Client: Which surface does my minibinder cover on its target, a ChrR-like cupin domain-containing protein from Alphaproteobacteria?

Target: MQMDPADSKKVVLDTDALDWQPGPEAGVDIKPLHEFGDEKVMLMRILAGTRIARHRHEAGTELFVLDGTLADEDGTYGKGAWQRQPAGSVHEPFSEQGCVFYVKKGHFV

Starting binder: SMSEEEQARFLRLQLARTVEEGLAKGESDEQIVEQLKKYLAKRKESADPENPNMLRALEKVAGEPEAIMAAVAAQ

In silico complex, binder last:
């Protein structure tokens, strides 16, 4: 199964069968699930001890922690934590123990 | 920004994790080594050409997939 770049068909992916690919920084891996227009959906894995450089989101972001713990300036989020961040948010996330989360970007402003 | 050594350390950890997952799935040594090489090739393809530390780390790690496979498999 593969992504549908036209966003016109039902897509079903077995994410356990997908390979982790390099993310934007060392210590970060991704599994792309969907891309259409500005919208991107992926799984993201942050290896233990990784801190993502401080950055500004140009569009809104939603994430859902699937495993482990994600932290930022505002707190620490374990499995089941859902968050929605508006466009213009600034973050420096890190994960002391490592984590995996679902993230959707660019679907709102 | 991350040093060359810090980036190489994370690359090796990412490769080792890939080996652990491949072994758990019952993949062959050859399939796993190919995945490690694909991972490094993708990292190089997407690397910022103005980030010399990542490019140097990739050069350092490029010859290591088979050794990393063997080291993790021996555990």
């Amino acid at each position: 199964m593969q992504m549908d770049p036209a966003d016109s068909k039902k897509v079903v992916l077995d994410t356990d069968a997908l390979d982790w690919q390099p993310g934007p920084e060392a210590g970060v891996d991704i599994k792309p699930l969907h891309e259409f227009g500005d919208e991107k959906v992926m799984l993201m894995r942050i290896l233990a001890g990784t801190r993502i450089a401080r950055h500004r989101h140009e569009a809104g972001t939603e994430l859902f922690v699937l495993d482990g713990t994600l932290a930022d300036e505002d707190g620490t989020y374990g499995k089941g934590a859902w968050q929605r961040q508006p466009a213009g948010s600034v973050h420096e996330p890190f994960s002391e123990q490592g984590c995996v989360f679902y993230v959707k970007k660019g679907h709102f402003v | 920004s991350m040093s060359e050594e810090e980036q190489a350390r994370f690359l090796r950890l990412q490769l080792a994790r890939t080996v652990e997952e491949g072994l758990a799935k019952g993949e062959s040594d050859e399939q796993i080594v190919e995945q490690l090489k694909k991972y490094l090739a993708k990292r190089k393809e997407s690397a910022d050409p103005e980030n010399p530390n990542m490019l140097r780390a990739l050069e350092k790690v490029a010859g290591e997939p088979e050794a990393i496979m063997a080291a993790v498999a021996a555990q």

Consultant: Mostly loops, around target P22 to G27 and L47 to T50, along with strand residues D29 and R45. The binder's first two helices lie against them. All structures and binding outcomes here are computed, not measured. Each design mutates the parent, meaning the best binder so far.

Client: What does Y39H do to the interaction?

Consultant: It loosens the predicted interaction. Binder Y39, in helix 2, rests against target Q21, P22 and D29 and hydrogen-bonds to D29. The shorter histidine may not reach as far, though its placement is uncertain.

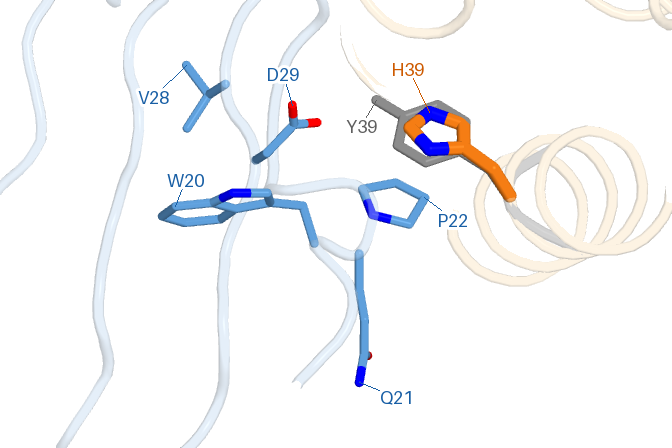
Y39H overlaid on the parent's pose near target Q21, P22 and D29, with the old side chain gray, the new orange and the target blue. Throughout, dashed lines are the polar contacts of just the one model drawn; a bond that most other predictions lack is treated as absent in the text.

Client: What does E27R do to affinity?

Consultant: It raises predicted affinity. The binder's loop glutamate has no lasting contact, whereas arginine forms a salt bridge with target D19, the likely source of the gain. This becomes the parent.

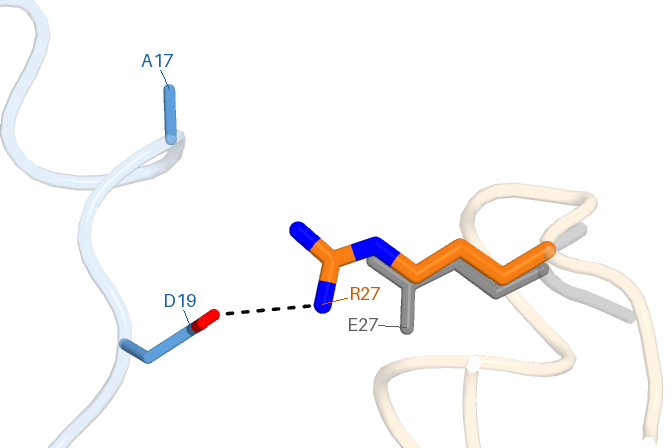
E27R beside target A17 and D19.

Client: Does R9A+Y39P give the target a stronger partner?

Consultant: No, a far weaker one is predicted, with no reliable pose. Binder R9 only grazes target A48, so I suspect the proline, which removes the tyrosine ring and can disrupt helix 2.

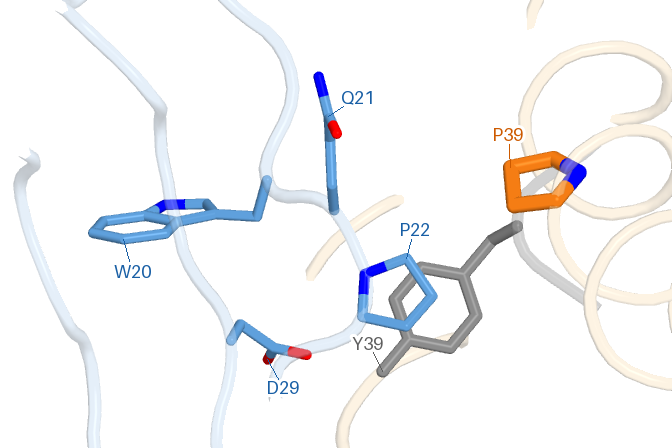
Y39P overlaid on the parent's pose near target P22 and D29.

Client: How does F10K affect the interaction?

Consultant: It tightens it in the model. In helix 1, phenylalanine lies against target A26, G27, L47, G49 and T50. Lysine keeps A26 and G27 and hydrogen-bonds to T50 and the A48 and G49 backbone, which may suit this loop's exposed polar groups. Binder Q14 also gains backbone hydrogen bonds. This is the new parent.

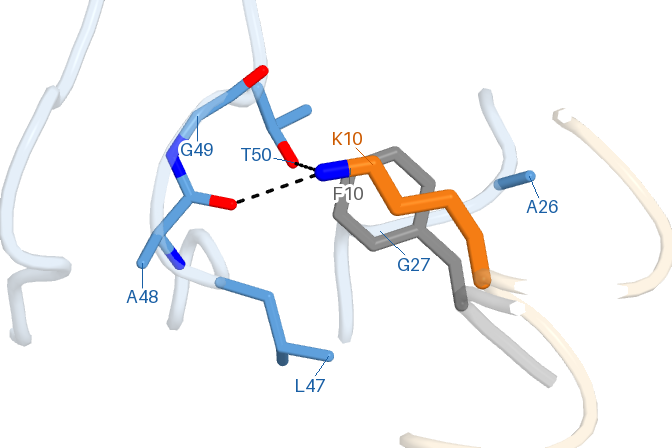
F10K among target A26, G27, A48, G49 and T50.

Client: What happens to affinity with K10L+Y39H?

Consultant: Predicted affinity rises, and both mutations carry forward. Leucine gives up lysine's hydrogen bonds and nestles against target A26, G27 and T50, while binder M2 and L11 gain packing nearby. Histidine keeps only target P22. Since Y39H alone hurts in the starting binder, leucine may drive the gain, but it isn't tested separately.

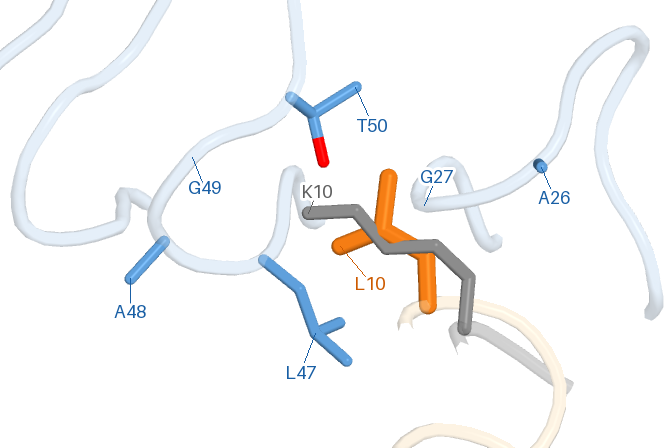
K10L beside target A26, G27 and T50.

Client: Does R17Y make a stronger partner?

Consultant: No, a far weaker one, as modelled. Binder R17, in helix 1, sits near the like-charged target R45, while tyrosine contacts target I30 instead. Removing an apparent repulsion need not help.

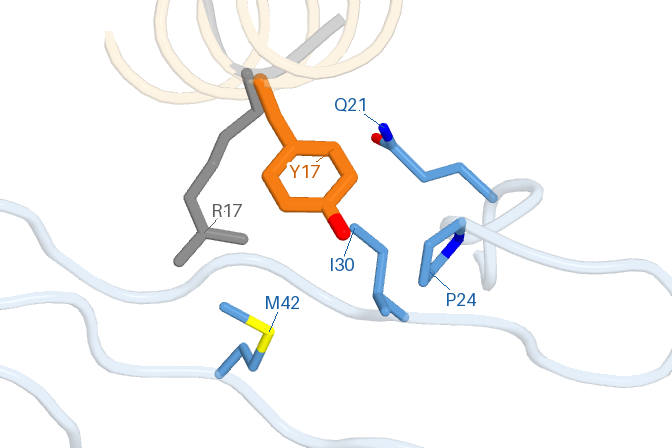
R17Y near target I30 and M42, with the parent overlaid on the new pose.

Client: And the interaction with R17Y+K25R?

Consultant: It is predicted to loosen greatly, and the pose changes. Tyrosine meets target I30, P32 and M42. Binder position 25 loses its salt bridge to target D19 and its hydrogen bonds to the A17 and L18 backbone, which the new packing apparently cannot replace.

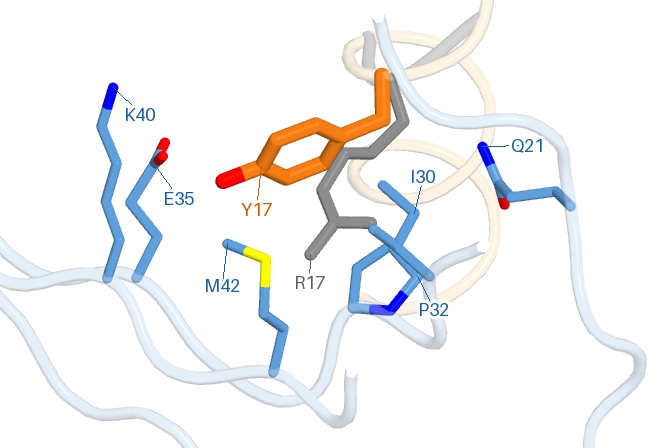
R17Y near target I30, P32 and M42, with the parent overlaid on the new pose.

Client: Tell me what R27K+H39D does to affinity.

Consultant: It lowers computed affinity. Lysine still pairs with target D19 and aspartate still touches P22, but binder Q14 loses packing against target D29, and binder K25 its bond to target A17. Either mutation could be responsible.

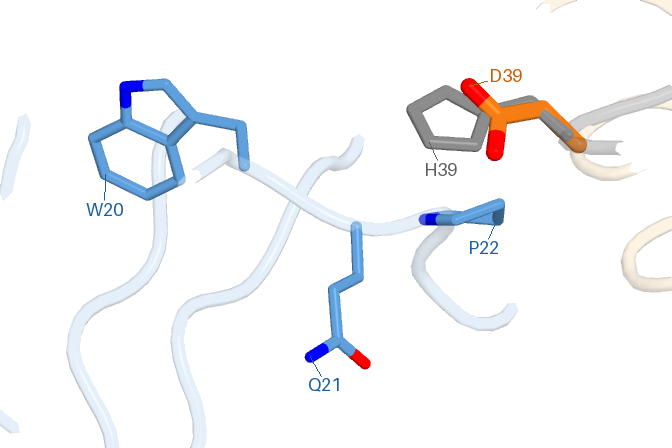
H39D beside target W20, Q21 and P22.

Client: Is Q14N+H39E a stronger partner?

Consultant: No, an equivalent one by prediction, so the parent stays. In helix 1, asparagine keeps glutamine's hydrogen bonds to target G27 and D29 but loses that to V28. Glutamate retains target P22 while bringing negative charge near D29, so opposing effects might cancel.

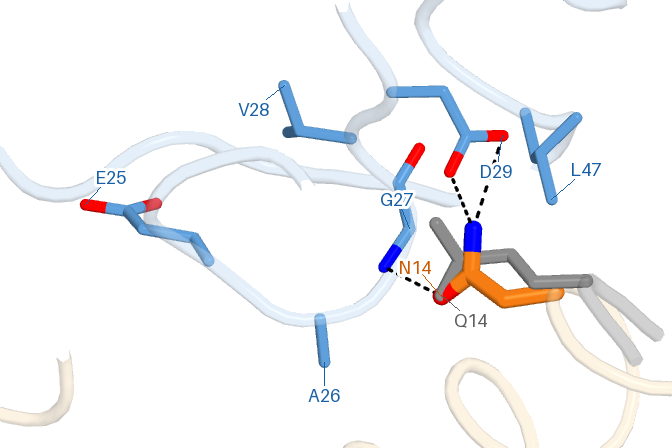
Q14N beside target G27, V28 and D29.

Client: What does L10I+R27I do to the interaction?

Consultant: It loosens it sharply in the model. Isoleucine 10, branched closer to the backbone, keeps target A26 but loses G27 and T50. Isoleucine 27 cannot form the salt bridge to target D19. Both losses plausibly matter.

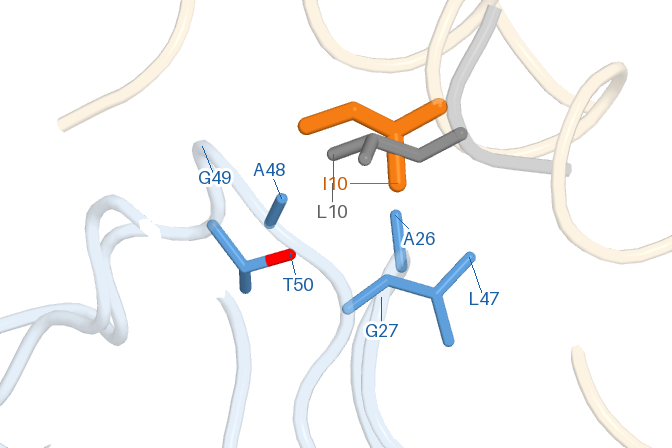
L10I beside target A26, G27 and T50.

Client: How does affinity respond to M2Y+E21W?

Consultant: Predicted affinity falls steeply, and no dependable pose emerges. In the parent, M2 near the chain's start touches target T50, and E21 in helix 1 pairs with target R45. Losing that charge pair or adding bulky rings could explain it.

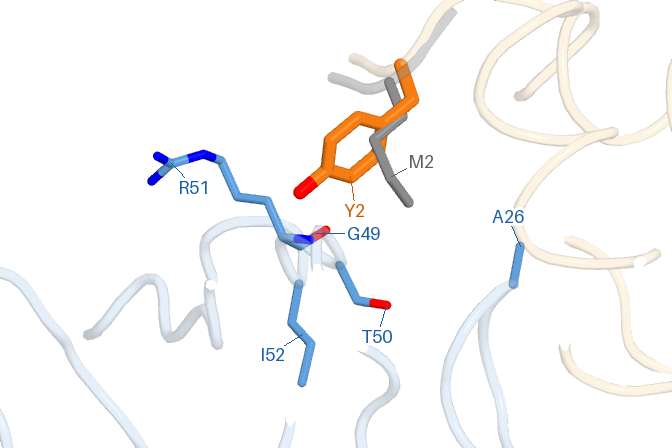
M2Y overlaid on the parent's pose near target T50 and R51.

Client: Does M2F+K25R give a stronger partner?

Consultant: No, a much weaker one is expected. Phenylalanine contacts target R51 instead of T50, and binder L10 loses T50 too. Arginine keeps lysine's bonds and adds the target's D16 backbone, but approaches its positive K31. Disturbed packing and repulsion are both candidates.

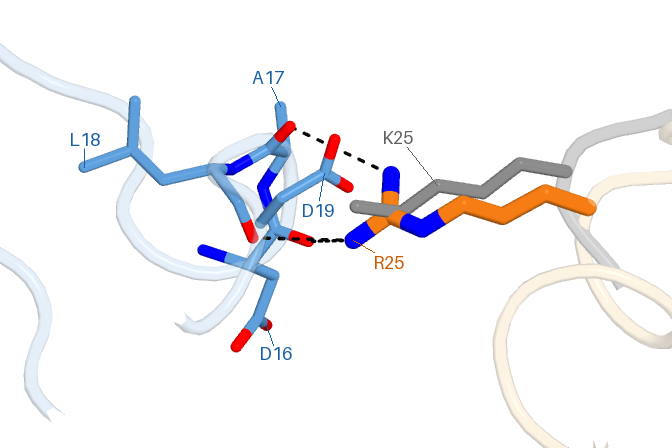
K25R beside target D16, A17, L18 and D19.

Client: How does L10Y change the interaction?

Consultant: It greatly loosens the modelled interaction, leaving the pose uncertain. Tyrosine may be too bulky for leucine's place against target A26, G27 and T50, consistent with phenylalanine trailing the flexible lysine there.

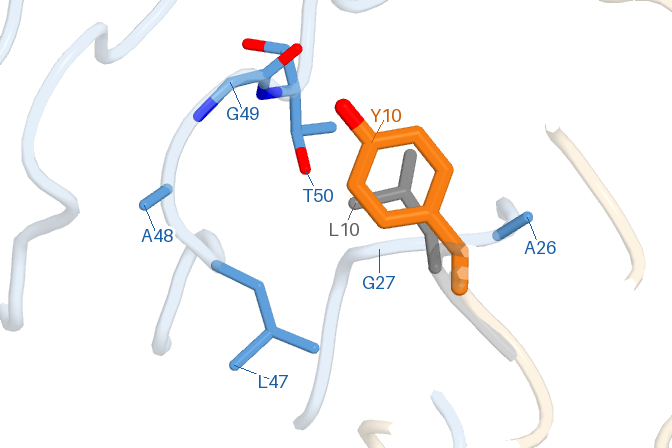
L10Y near target A26, G27 and T50.

Client: What does R27Q+K42R do to affinity?

Consultant: It cuts predicted affinity sharply, with no trustworthy placement. Neutral glutamine cannot keep the salt bridge to target D19, a plausible cause. Replacing binder K42, which leans on target P22 from helix 2, may also contribute.

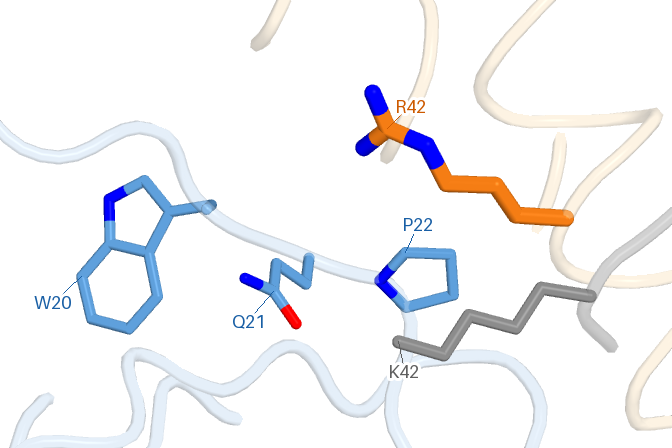
K42R near target W20, Q21 and P22.

Client: Does Q14N+K42L make a stronger partner?

Consultant: Yes, a stronger one by prediction, and it becomes the parent. Asparagine again bonds to target G27 and D29, and binder L13 and R17 gain packing against target L47 and R45, respectively. Leucine takes over lysine's contact with target P22 and may better suit that nonpolar ring, though neither mutation is tested alone.

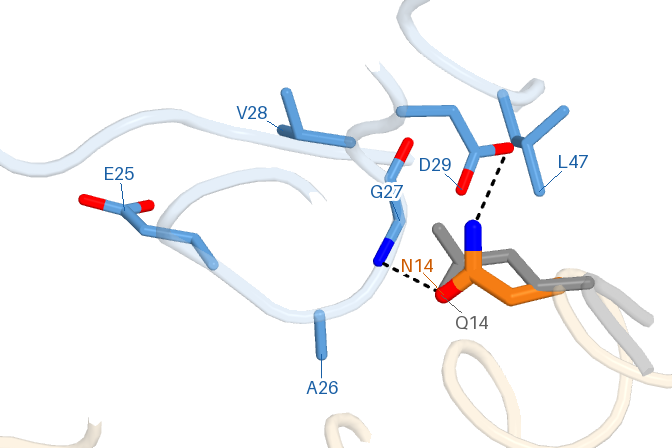
Q14N beside target G27, D29 and L47.

Client: What does L13M do to the interaction?

Consultant: Nothing notable; the predicted interaction holds. Either hydrophobic side chain reaches target L47 from helix 1. The parent keeps leucine.

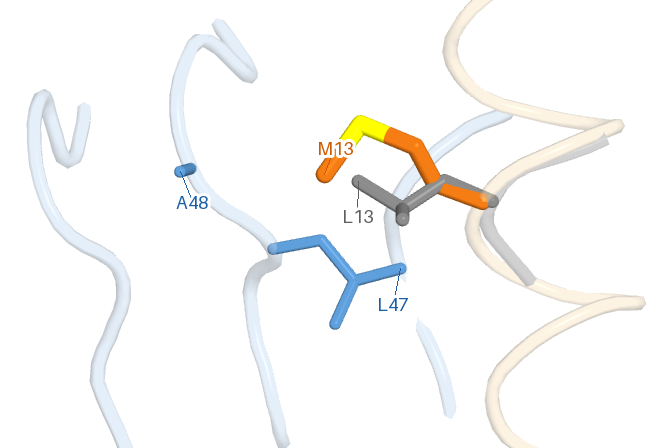
L13M beside target L47 and A48.

Client: And affinity with L13F+R27N?

Consultant: Computed affinity drops a long way. The rigid phenylalanine only brushes target L47, and asparagine loses the salt bridge to target D19. Either loss could account for it.

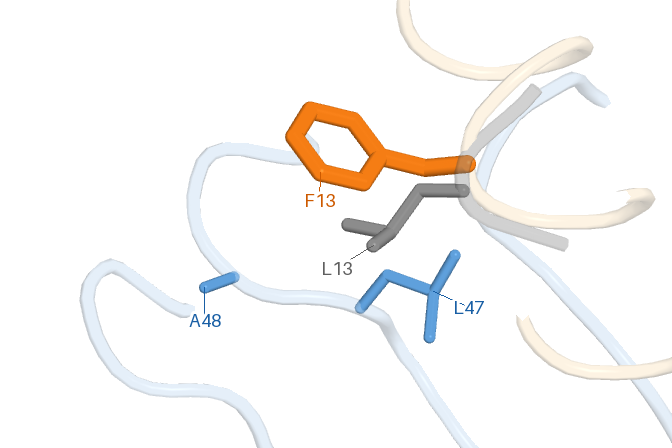
L13F beside target L47 and A48.

Client: Is R17Q+Q35H a stronger partner?

Consultant: No, a far weaker one in the model. Binder R17 lies along target R45 and L47, which glutamine scarcely reaches, and binder N14 loses its hold on target G27. Histidine in helix 2 makes fuller contact with target D19, apparently without compensating.

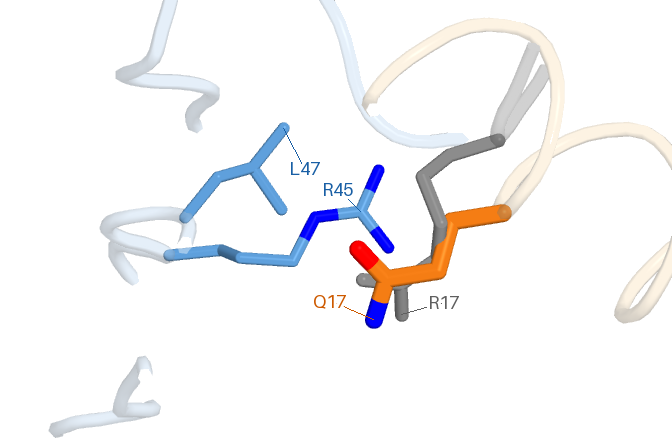
R17Q beside target R45 and L47.

Client: How does N14Q+R43A affect the interaction?

Consultant: It loosens the predicted interaction. Binder R43, in helix 2, bonds to the backbone of target G23, E25 and V28 and pairs with D29; alanine keeps only the P22 contact. That probably costs more than glutamine regains at target V28, though binder L13 and R17 also lose target L47.

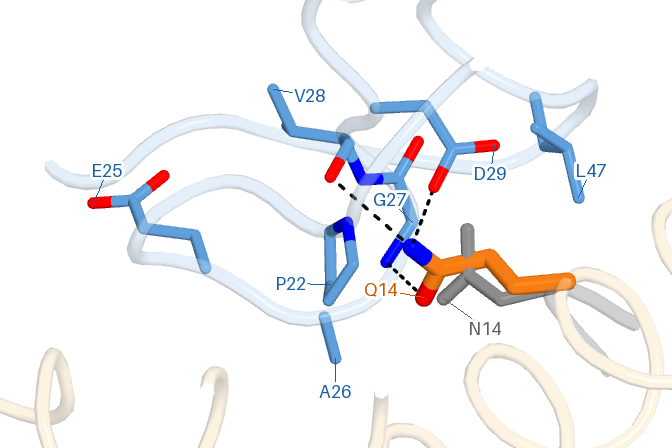
N14Q beside target G27, V28, D29 and L47.

Client: Which design is best overall?

Consultant: The one carrying F10L+Q14N+E27R+Y39H+K42L. It is predicted to bind far better than the start, with a confidently modelled interface.

Its sequence: SMSEEEQARLLRLNLARTVEEGLAKGRSDEQIVEQLKKHLALRKESADPENPNMLRALEKVAGEPEAIMAAVAAQ

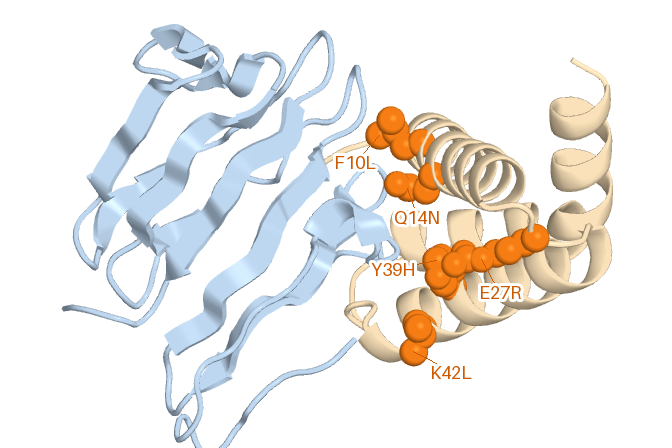
The final complex, with the target pale blue, the binder pale orange and side chains that differ from the start as orange spheres.

Client: What does this target want from a binder?

Consultant: The predictions favor moderately sized nonpolar side chains on the binder: leucine at 10 against target A26, G27 and T50, leucine or methionine at 13 against target L47, and L42 alongside H39 over target P22.

They also favor an amide at binder 14 and arginine at 43 to engage target D29 and nearby backbone, K25 and R27 facing target D19, and E21 facing target R45. Binder R17 appears worth keeping despite its like-charged neighbor.

They disfavor aromatic rings at binder 10 and tyrosine at 17. With less certainty, because those mutations come in pairs, they also argue against rings at 2, 13 or 21, arginine at 25, proline at 39, and removing the positive charge at 17, 27 or 43.